# Varying a nanobody against a minor capsid protein

Target, minor capsid protein: MRYNKRVSFSKETKGSYNPKTSKYDVKEQVYNEVPCNISPLSPQRTNLEYGDVTKDINVIRLNGYFEPQVTHAYIKGVKHIITKRIDYEHDTVFYAEEVK

Starting nanobody (VHH): EVQLLESGGGEVQPGGSLRLSCAASGFTVGDAPMSWYRQAPGKQREWVSTILVSGATVYAESVKGRFTISRDNAKNTLYLQMSSLRAEDTAVYYCAAAAGPDTTVTVGGEESFNYWGQGTLVTVKP

The predicted pose of the binder on its target:
């Protein structure tokens, strides 16, 4: 399996303006340019898992275990919601739906 | 190699508008948090606006309602649309990015950004 694609992940912690520091308490942890394999989920599996064959689901396979907890994936800057995470013996797989 | 190149600065009358551009190379604009900063003569550099990877936008109080940060992933470019410009908006405007394999960005925190452009000058005539 080739890991020649790149994906970025994010986890955002929202806050409000902090007048004492003149800064916002918003933080974003980003994991940029993670090597991965990306393939589309088959229409048959998309219907089975999501009840809608028209959903655009990408299967993102990492080369190794991915410890961080993340909520979104970005492929060429295109936002995806992570809908499923599976940790196999040697790698992590994410299922991600493009946000339209 | 990551590079950021600002453009679109110039002279403008009070109440006028400008759009700044920041062309990025070496990373995908939608994959990294990006910000605009500005520095007026004799002053410390100040935060203007941030767009997060998530798409969330945050603005300094001094520019809320007048400035809009945006990005175009197809053109790999960050923008700052400035309107209702005032004399106090006169500054060199800098584009910044947190482009790296493991970054945490605190909005308004200059130390979060590891790549900076050369700046583009905006002059609002008195």
């Amino acid at each position: 399996m080739r890991y020649n694609k790149r994906v970025s992940f994010s986890k955002e912690t929202k806050g409000s303006y902090n007048p004492k520091t003149s800064k916002y308490d918003v933080k974003e942890q980003v994991y940029n340019e993670v090597p991965c394999n990306i393939s589309p989920l088959s229409p048959q599996r998309t219907n089975l898992e999501y009840g809608d064959v028209t959903k655009d689901i990408n299967v993102i396979r990492l080369n190794g275990y991915f410890e961080p907890q993340v909520t979104h994936a970005y492929i060429k800057g295109v936002k995806h919601i992570i809908t499923k995470r599976i940790d196999y013996e040697h790698d992590t797989v994410f299922y991600a739906e493009e946000v339209k | 190699e990551v590079q950021l190149l600002e453009s679109g600065g110039g002279e403008v009358q009070p109440g006028g508008s400008l759009r700044l551009s920041c062309a990025a190379s070496g990373f995908t604009v939608g994959d990294a948090p990006m910000s605009w900063y500005r520095q007026a003569p004799g002053k410390q550099r100040e935060w203007v606006s941030t767009i997060l990877v998530s798409g969330a936008t945050v603005y300094a109080e001094s520019v809320k309602g007048r400035f809009t940060i945006s990005r175009d992933n197809a053109k790999n470019t960050l923008y700052l649309q400035m309107s209702s410009l005032r004399a106090e908006d006169t500054a060199v405007y800098y584009c910044a990015a947190a482009a790296g394999p493991d970054t945490t960005v605190t909005v308004g925190g200059e130390e979060s950004f590891n790549y900076w452009g050369q700046g583009t000058l905006v002059t609002v005539k008195p």

The site centred on target residues Tyr24 to Asn32, a strand and its flanking loops. The nanobody's CDR3 ran along it, pairing backbone to backbone with target Val26, Glu28, Val30 and Asn32. CDR2 faced the target's acidic Glu12 and Glu28 and reached its Tyr24, while CDR1 lay near target Val30 and Asn32. Residues are numbered sequentially along each chain, not by an antibody scheme.

All interfaces here were predicted, and every shift in binding was computed from them rather than measured. Each variant was made from, and compared with, the best design so far, called the reference.

## 1. Gly30→Ser/Leu52→Phe/Tyr59→Phe

Gly30→Ser in CDR1, with Leu52→Phe/Tyr59→Phe in CDR2, was predicted to weaken binding. In the reference, Gly30 grazed target Tyr74, Leu52 rested against target Glu12 and Glu28, and Tyr59 made a backbone hydrogen bond to target Tyr24. The variant could not be placed reliably on the target. A rigid ring at position 52 may have crowded the glutamates, but that change was not tried alone.

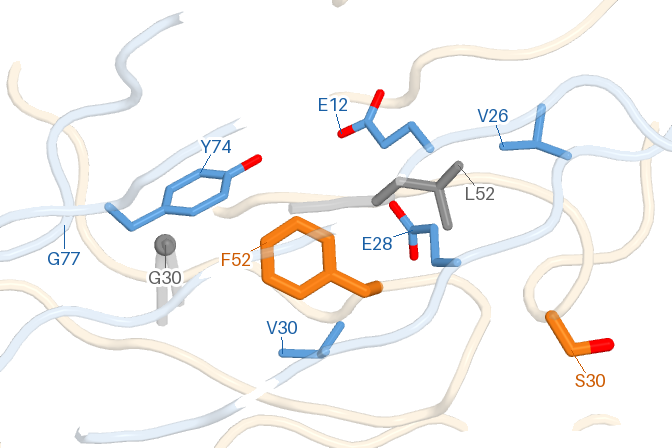
Leu52→Phe and Gly30→Ser, with old side chains in gray and new ones in orange, near target Glu12, Glu28, Tyr74 and Gly77 in blue. The close-ups each come from a single predicted structure, whose polar contacts are dashed; the text counts only contacts that most of the models share.

## 2. Pro101→Arg

Predicted affinity fell with Pro101→Arg in CDR3. The proline's backbone had paired with that of target Asn32, whereas the variant had no dependable binding position. Proline restricts backbone motion, so its removal may have loosened the loop in this design.

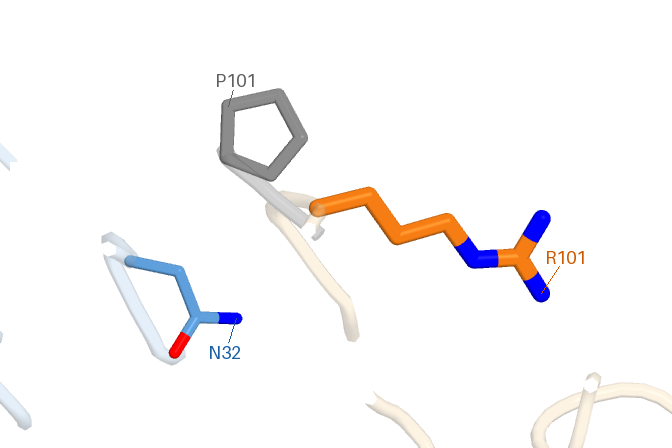
Pro101→Arg beside target Asn32.

## 3. Val58→Tyr

Val58→Tyr in CDR2 was predicted to strengthen binding, and the variant became the reference. Valine had touched only target Tyr24. Tyrosine kept that contact, extended to target Val26 and hydrogen-bonded to target Glu12, so its broader ring probably covered this patch better.

Elsewhere, binder Ser54 gained a hydrogen bond to target Glu12, and binder Asn73 lost one to target Gly77. Binder Thr103 and Thr104 lost theirs to target Gln29, against which Thr104 now packed.

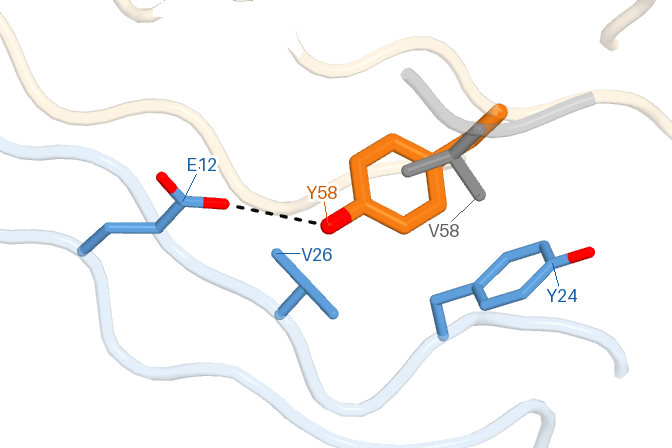
Val58→Tyr with target Glu12, Tyr24 and Val26.

## 4. Gly30→Ile/Pro101→Arg/Asp102→Ile

With Gly30→Ile in CDR1 and Pro101→Arg/Asp102→Ile in CDR3, predicted affinity rose, and all three were carried forward. Ile30 met target Gly77, where glycine had made no lasting contact. Arg101 kept the backbone pairing with target Asn32, and also lay against target Glu33 and hydrogen-bonded to its backbone. Ile102 sat on target Tyr31 as aspartate had, though a nonpolar side chain may suit that ring better.

Arg101 had fared poorly alone in the starting design, so its effect may depend on its surroundings, or the other changes may have outweighed it.

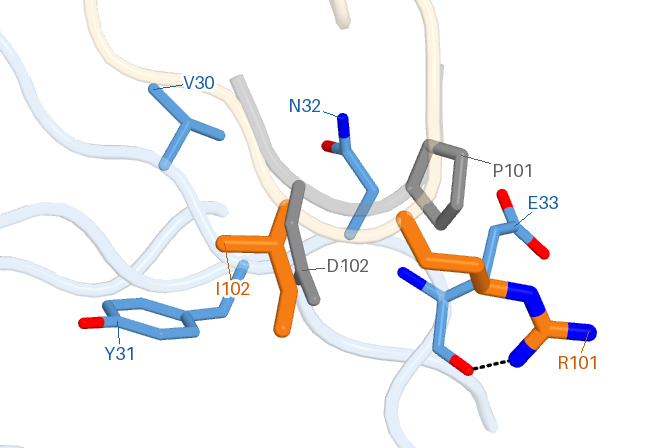
Pro101→Arg and Asp102→Ile near target Tyr31, Asn32 and Glu33.

## 5. Tyr59→Phe

Tyr59→Phe in CDR2 left predicted binding about the same and was not kept. Both residues only brushed target Tyr24, which suggests that the hydroxyl distinguishing them contributed little.

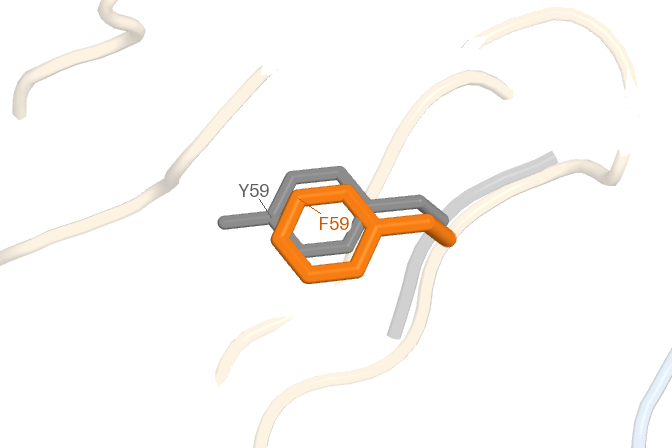
Tyr59→Phe, with no target residue near enough to be drawn.

## 6. Ala56→Ser

Predicted binding was stronger after Ala56→Ser in CDR2, making this the new reference. Alanine had no consistent partner, while serine hydrogen-bonded to target Glu12. A small hydroxyl is a good donor for a carboxylate, and this one joined binder Ser54 and Tyr58 around the same glutamate, which likely accounted for the gain.

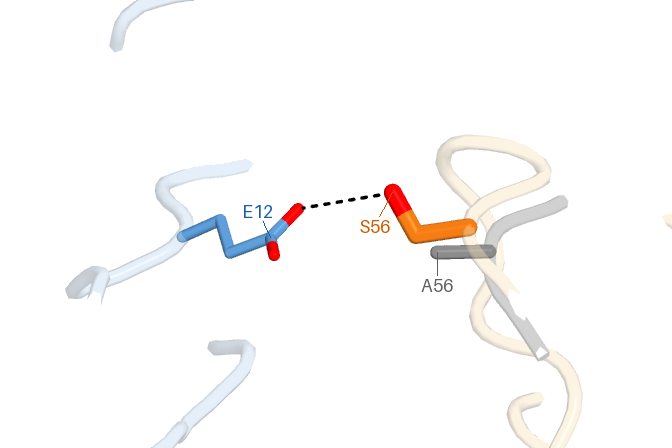
Ala56→Ser beside target Glu12.

## 7. Thr104→Tyr

Thr104→Tyr in CDR3 made little difference to predicted affinity, so threonine stayed. Tyrosine preserved the packing against target Gln29 and reached target Lys27, and binder Thr103 regained its backbone hydrogen bond to Gln29. The additional contacts brought no evident benefit.

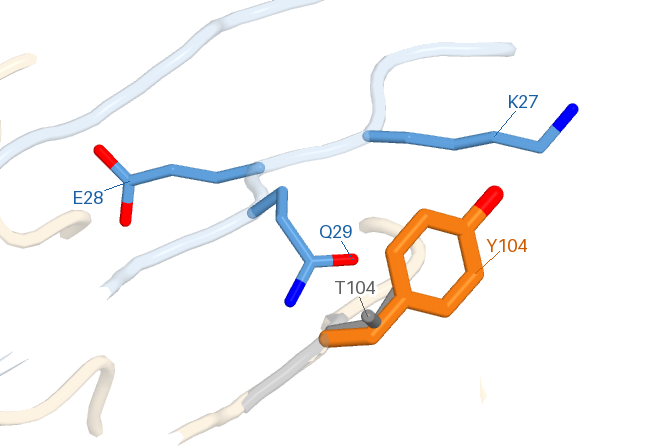
Thr104→Tyr with target Lys27, Glu28 and Gln29.

## 8. Tyr58→His/Thr103→Trp/Val105→Tyr

Combining Tyr58→His in CDR2 with Thr103→Trp/Val105→Tyr in CDR3 made predicted binding far weaker. Tyr58 had linked target Glu12, Tyr24 and Val26, while Thr103 and Val105 had paired with the backbones of target Val30 and Glu28. No trustworthy arrangement emerged for the variant. Two large rings may have disturbed the strand pairing, although the histidine could also have contributed.

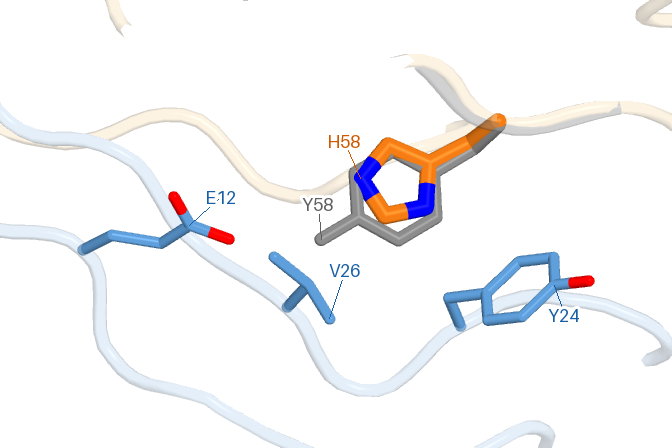
Tyr58→His, laid onto the reference's pose, with target Glu12, Tyr24 and Val26.

## 9. Val53→Tyr/Ser56→Pro/Gly100→Ser

Val53→Tyr/Ser56→Pro in CDR2, together with Gly100→Ser in CDR3, lowered predicted affinity. Tyr53 retained valine's backbone hydrogen bond to target Glu28 but no longer packed against it. Pro56, lacking a hydroxyl, gave up the bond to target Glu12. Ser100 bonded to target Asn32 through its backbone, as glycine had.

Binder Tyr58 also lost its bond to Glu12, and binder Asp31 its bond to Asn32. Binder Ser54 gained one to Glu28 but lost one to target Lys79. Disruption of the polar network around CDR2 is a plausible cause, though no single change can be blamed.

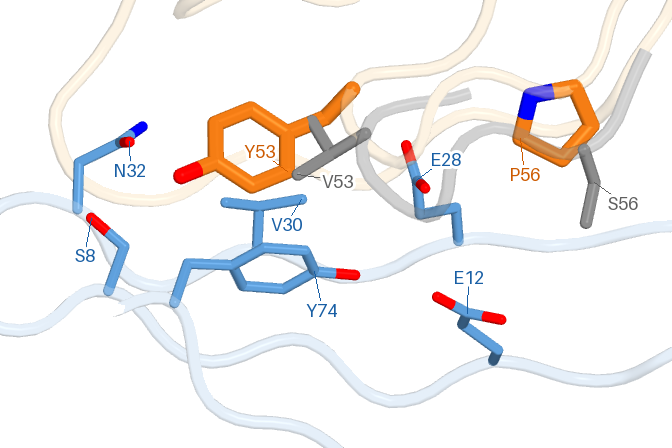
Val53→Tyr and Ser56→Pro near target Glu12, Glu28, Val30 and Tyr74.

## 10. Ile30→Gly

Predicted affinity held roughly steady when Ile30→Gly restored the starting CDR1 residue, and the reference kept isoleucine. The contact with target Gly77 vanished at no clear cost. This suggests that the gain in variant 4 came mainly from the CDR3 pair.

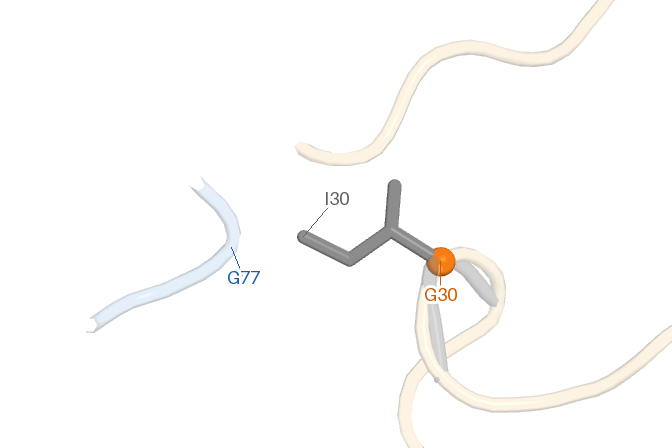
Ile30→Gly beside target Gly77.

## 11. Asp31→Lys

Asp31→Lys in CDR1 was predicted to leave binding essentially unchanged and was not adopted. The backbone hydrogen bond to target Asn32 persisted, and lysine added a salt bridge to target Glu33. Surface salt bridges often yield little because both charges must shed water to meet, which may have applied here.

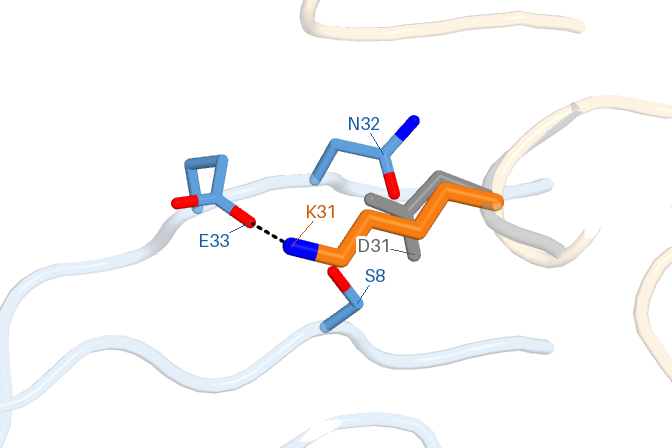
Asp31→Lys with target Ser8, Asn32 and Glu33.

## 12. Val105→Arg

With Val105→Arg in CDR3, predicted affinity fell sharply. Valine had paired backbone to backbone with target Glu28, and the variant could not be positioned with confidence. Although arginine might seem a natural partner for glutamate, valine branches close to the backbone and favors an extended strand. That shape probably mattered more than charge, a reading that also fits Tyr105 in variant 8.

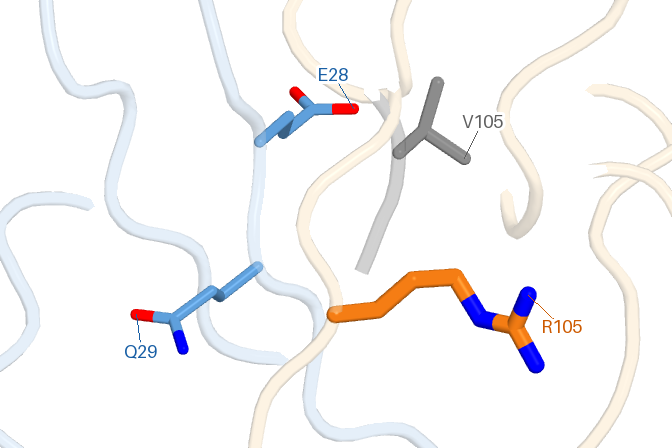
Val105→Arg, laid onto the reference's pose, with target Glu28 and Gln29.

## 13. Thr103→Trp

Thr103→Trp alone, in CDR3, was predicted to weaken binding greatly. Tryptophan maintained the backbone pairing with target Val30 and added packing against it, so the contacts do not explain the loss. The bulky ring may have strained the fit, and may have done so in variant 8 too.

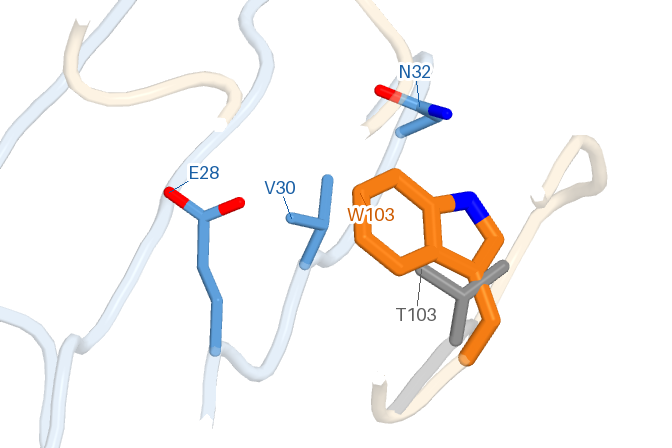
Thr103→Trp among target Glu28, Val30 and Asn32.

## 14. Leu52→Tyr/Val53→Ile/Ser54→His

The CDR2 changes Leu52→Tyr/Val53→Ile/Ser54→His gave much weaker predicted binding. In the reference, Leu52 and Val53 together covered target Glu12, Glu28, Val30 and Tyr74, while Ser54 hydrogen-bonded to target Glu12 and, through its backbone, to target Glu28 and Lys79. The variant yielded no reliable complex. Enlarging three neighbors at once may have overfilled a closely fitted region.

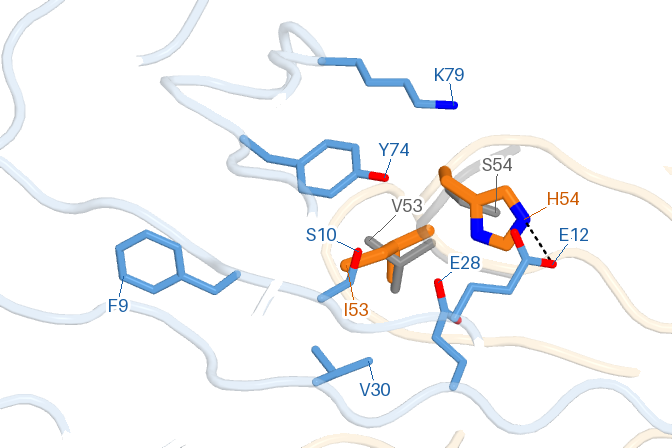
Ser54→His and Val53→Ile near target Glu12, Glu28, Val30, Tyr74 and Lys79.

## 15. Ile30→Leu/Asp31→Asn/Tyr58→Phe

Ile30→Leu/Asp31→Asn in CDR1, with Tyr58→Phe in CDR2, left predicted affinity about level, and the reference stood. Leu30 still touched target Gly77, and Asn31 added packing against target Asn32 and a hydrogen bond to target Glu33. Phe58 lost the bond to target Glu12 but stayed against target Tyr24 and Val26, while binder Tyr59 regained its backbone bond to Tyr24. The ring at position 58 may therefore matter more than its hydroxyl, unless the new contacts masked a loss.

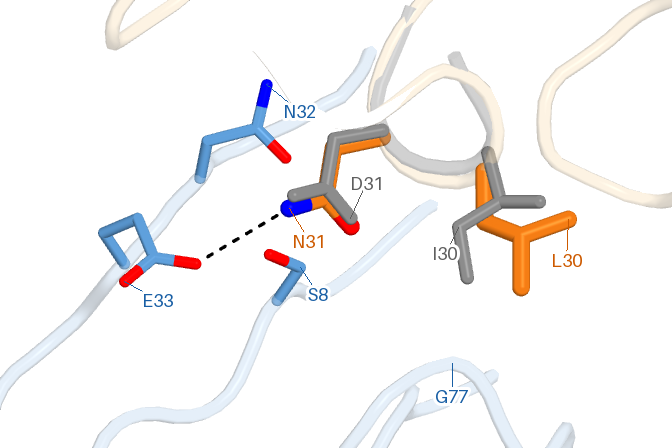
Asp31→Asn and Ile30→Leu with target Ser8, Asn32, Glu33 and Gly77.

## 16. Asp31→Leu

Predicted affinity rose with Asp31→Leu in CDR1, and the change entered the reference. Leucine preserved the backbone hydrogen bond to target Asn32 and newly leaned on target Tyr74. Lysine and asparagine had engaged target Glu33 without a net gain, so nonpolar contact with the tyrosine seemed the more useful role for this position.

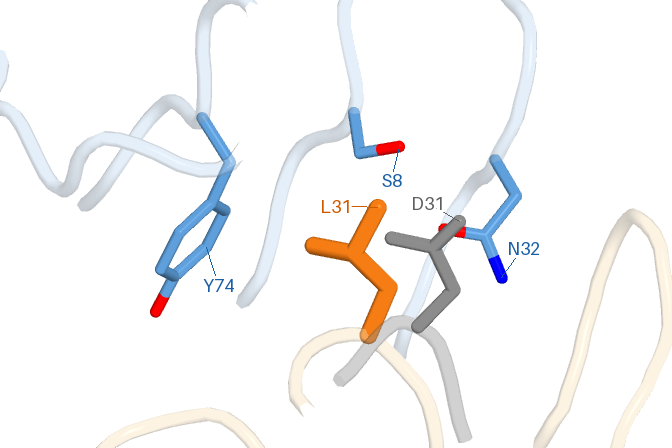
Asp31→Leu with target Ser8, Asn32 and Tyr74.

## 17. Val53→Leu

After Val53→Leu in CDR2, predicted binding was weaker. Leucine still touched target Val30 and Tyr74 and kept the backbone bond to target Glu28, but lost the packing against Glu28, as Tyr53 had. Binder Leu31, Ser56 and Thr104 also lost their respective contacts with target Tyr74, Glu12 and Gln29. The longer side chain may have nudged the whole nanobody out of its seat.

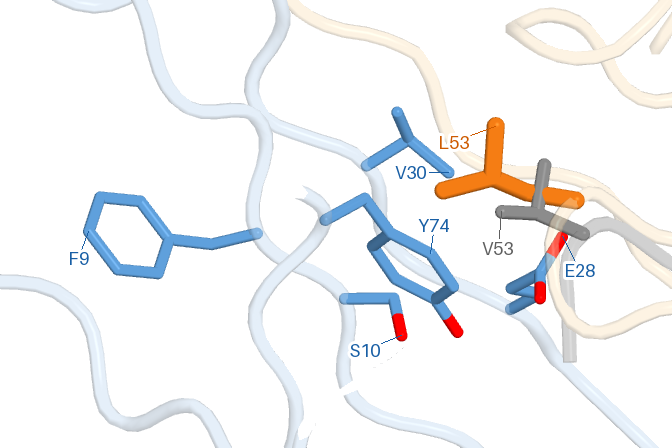
Val53→Leu near target Glu28, Val30 and Tyr74.

## 18. Thr103→Leu

Thr103→Leu in CDR3 had no clear effect on predicted binding and was not retained. Like tryptophan, leucine kept the backbone pairing with target Val30 and packed against that residue. Their different outcomes suggest that the position had room for a medium side chain but not a very large one.

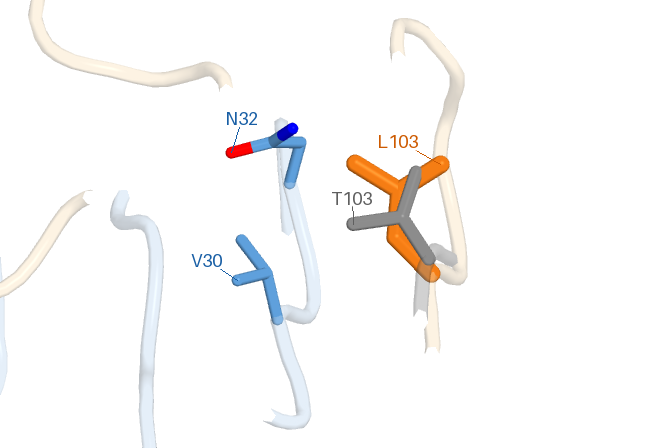
Thr103→Leu beside target Val30 and Asn32.

## 19. Leu31→His

Leu31→His in CDR1 was predicted to weaken binding. Histidine kept the backbone bond to target Asn32, lay against target Asn32 and Glu33, and hydrogen-bonded to the latter. However, the contact with target Tyr74 disappeared, as did that between binder Pro33 and target Val30. The new polar contacts apparently did not make up for the lost nonpolar packing.

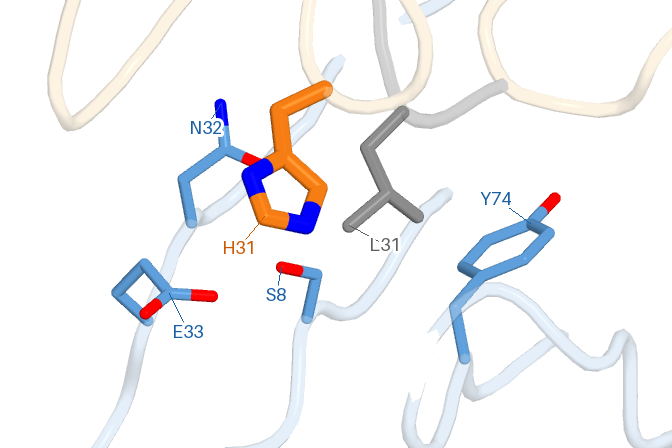
Leu31→His with target Ser8, Asn32, Glu33 and Tyr74.

## The final design and what the target wants

The best design was variant 16, which carried Gly30→Ile/Asp31→Leu/Ala56→Ser/Val58→Tyr/Pro101→Arg/Asp102→Ile. Its predicted binding was far stronger than that of the start, and its interface was modelled with confidence.

Final nanobody: EVQLLESGGGEVQPGGSLRLSCAASGFTVILAPMSWYRQAPGKQREWVSTILVSGSTYYAESVKGRFTISRDNAKNTLYLQMSSLRAEDTAVYYCAAAAGRITTVTVGGEESFNYWGQGTLVTVKP

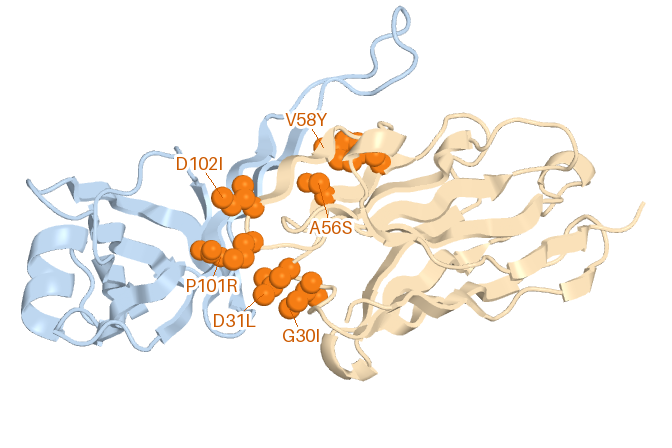
The whole final complex, with the target in pale blue, the nanobody in pale orange and the side chains that differ from the start as orange spheres.

The predictions favor a binder whose CDR3 follows the target strand, with positions 101, 103, 105 and 107 pairing with the backbones of target Asn32, Val30, Glu28 and Val26. Along that stretch they favor keeping valine at 105 and a side chain of moderate size, threonine or leucine, at 103. Binder Arg101 and Ile102, the latter against target Tyr31, are supported only in combination.

The clearest side-chain preferences are an aromatic ring at binder position 58 over target Tyr24 and Val26, a small hydrogen-bond donor at 56 facing target Glu12, and a nonpolar residue such as leucine at 31 against target Tyr74. Binder Leu52, Val53 and Ser54 are best left as they are around the target's two glutamates, while positions 30, 59 and 104 appear more tolerant.

The predictions argue against enlarging binder residue 53, placing tryptophan at 103 or putting arginine at 105. They also give no reason to pursue target Glu33 from binder position 31, particularly at the expense of packing against target Tyr74.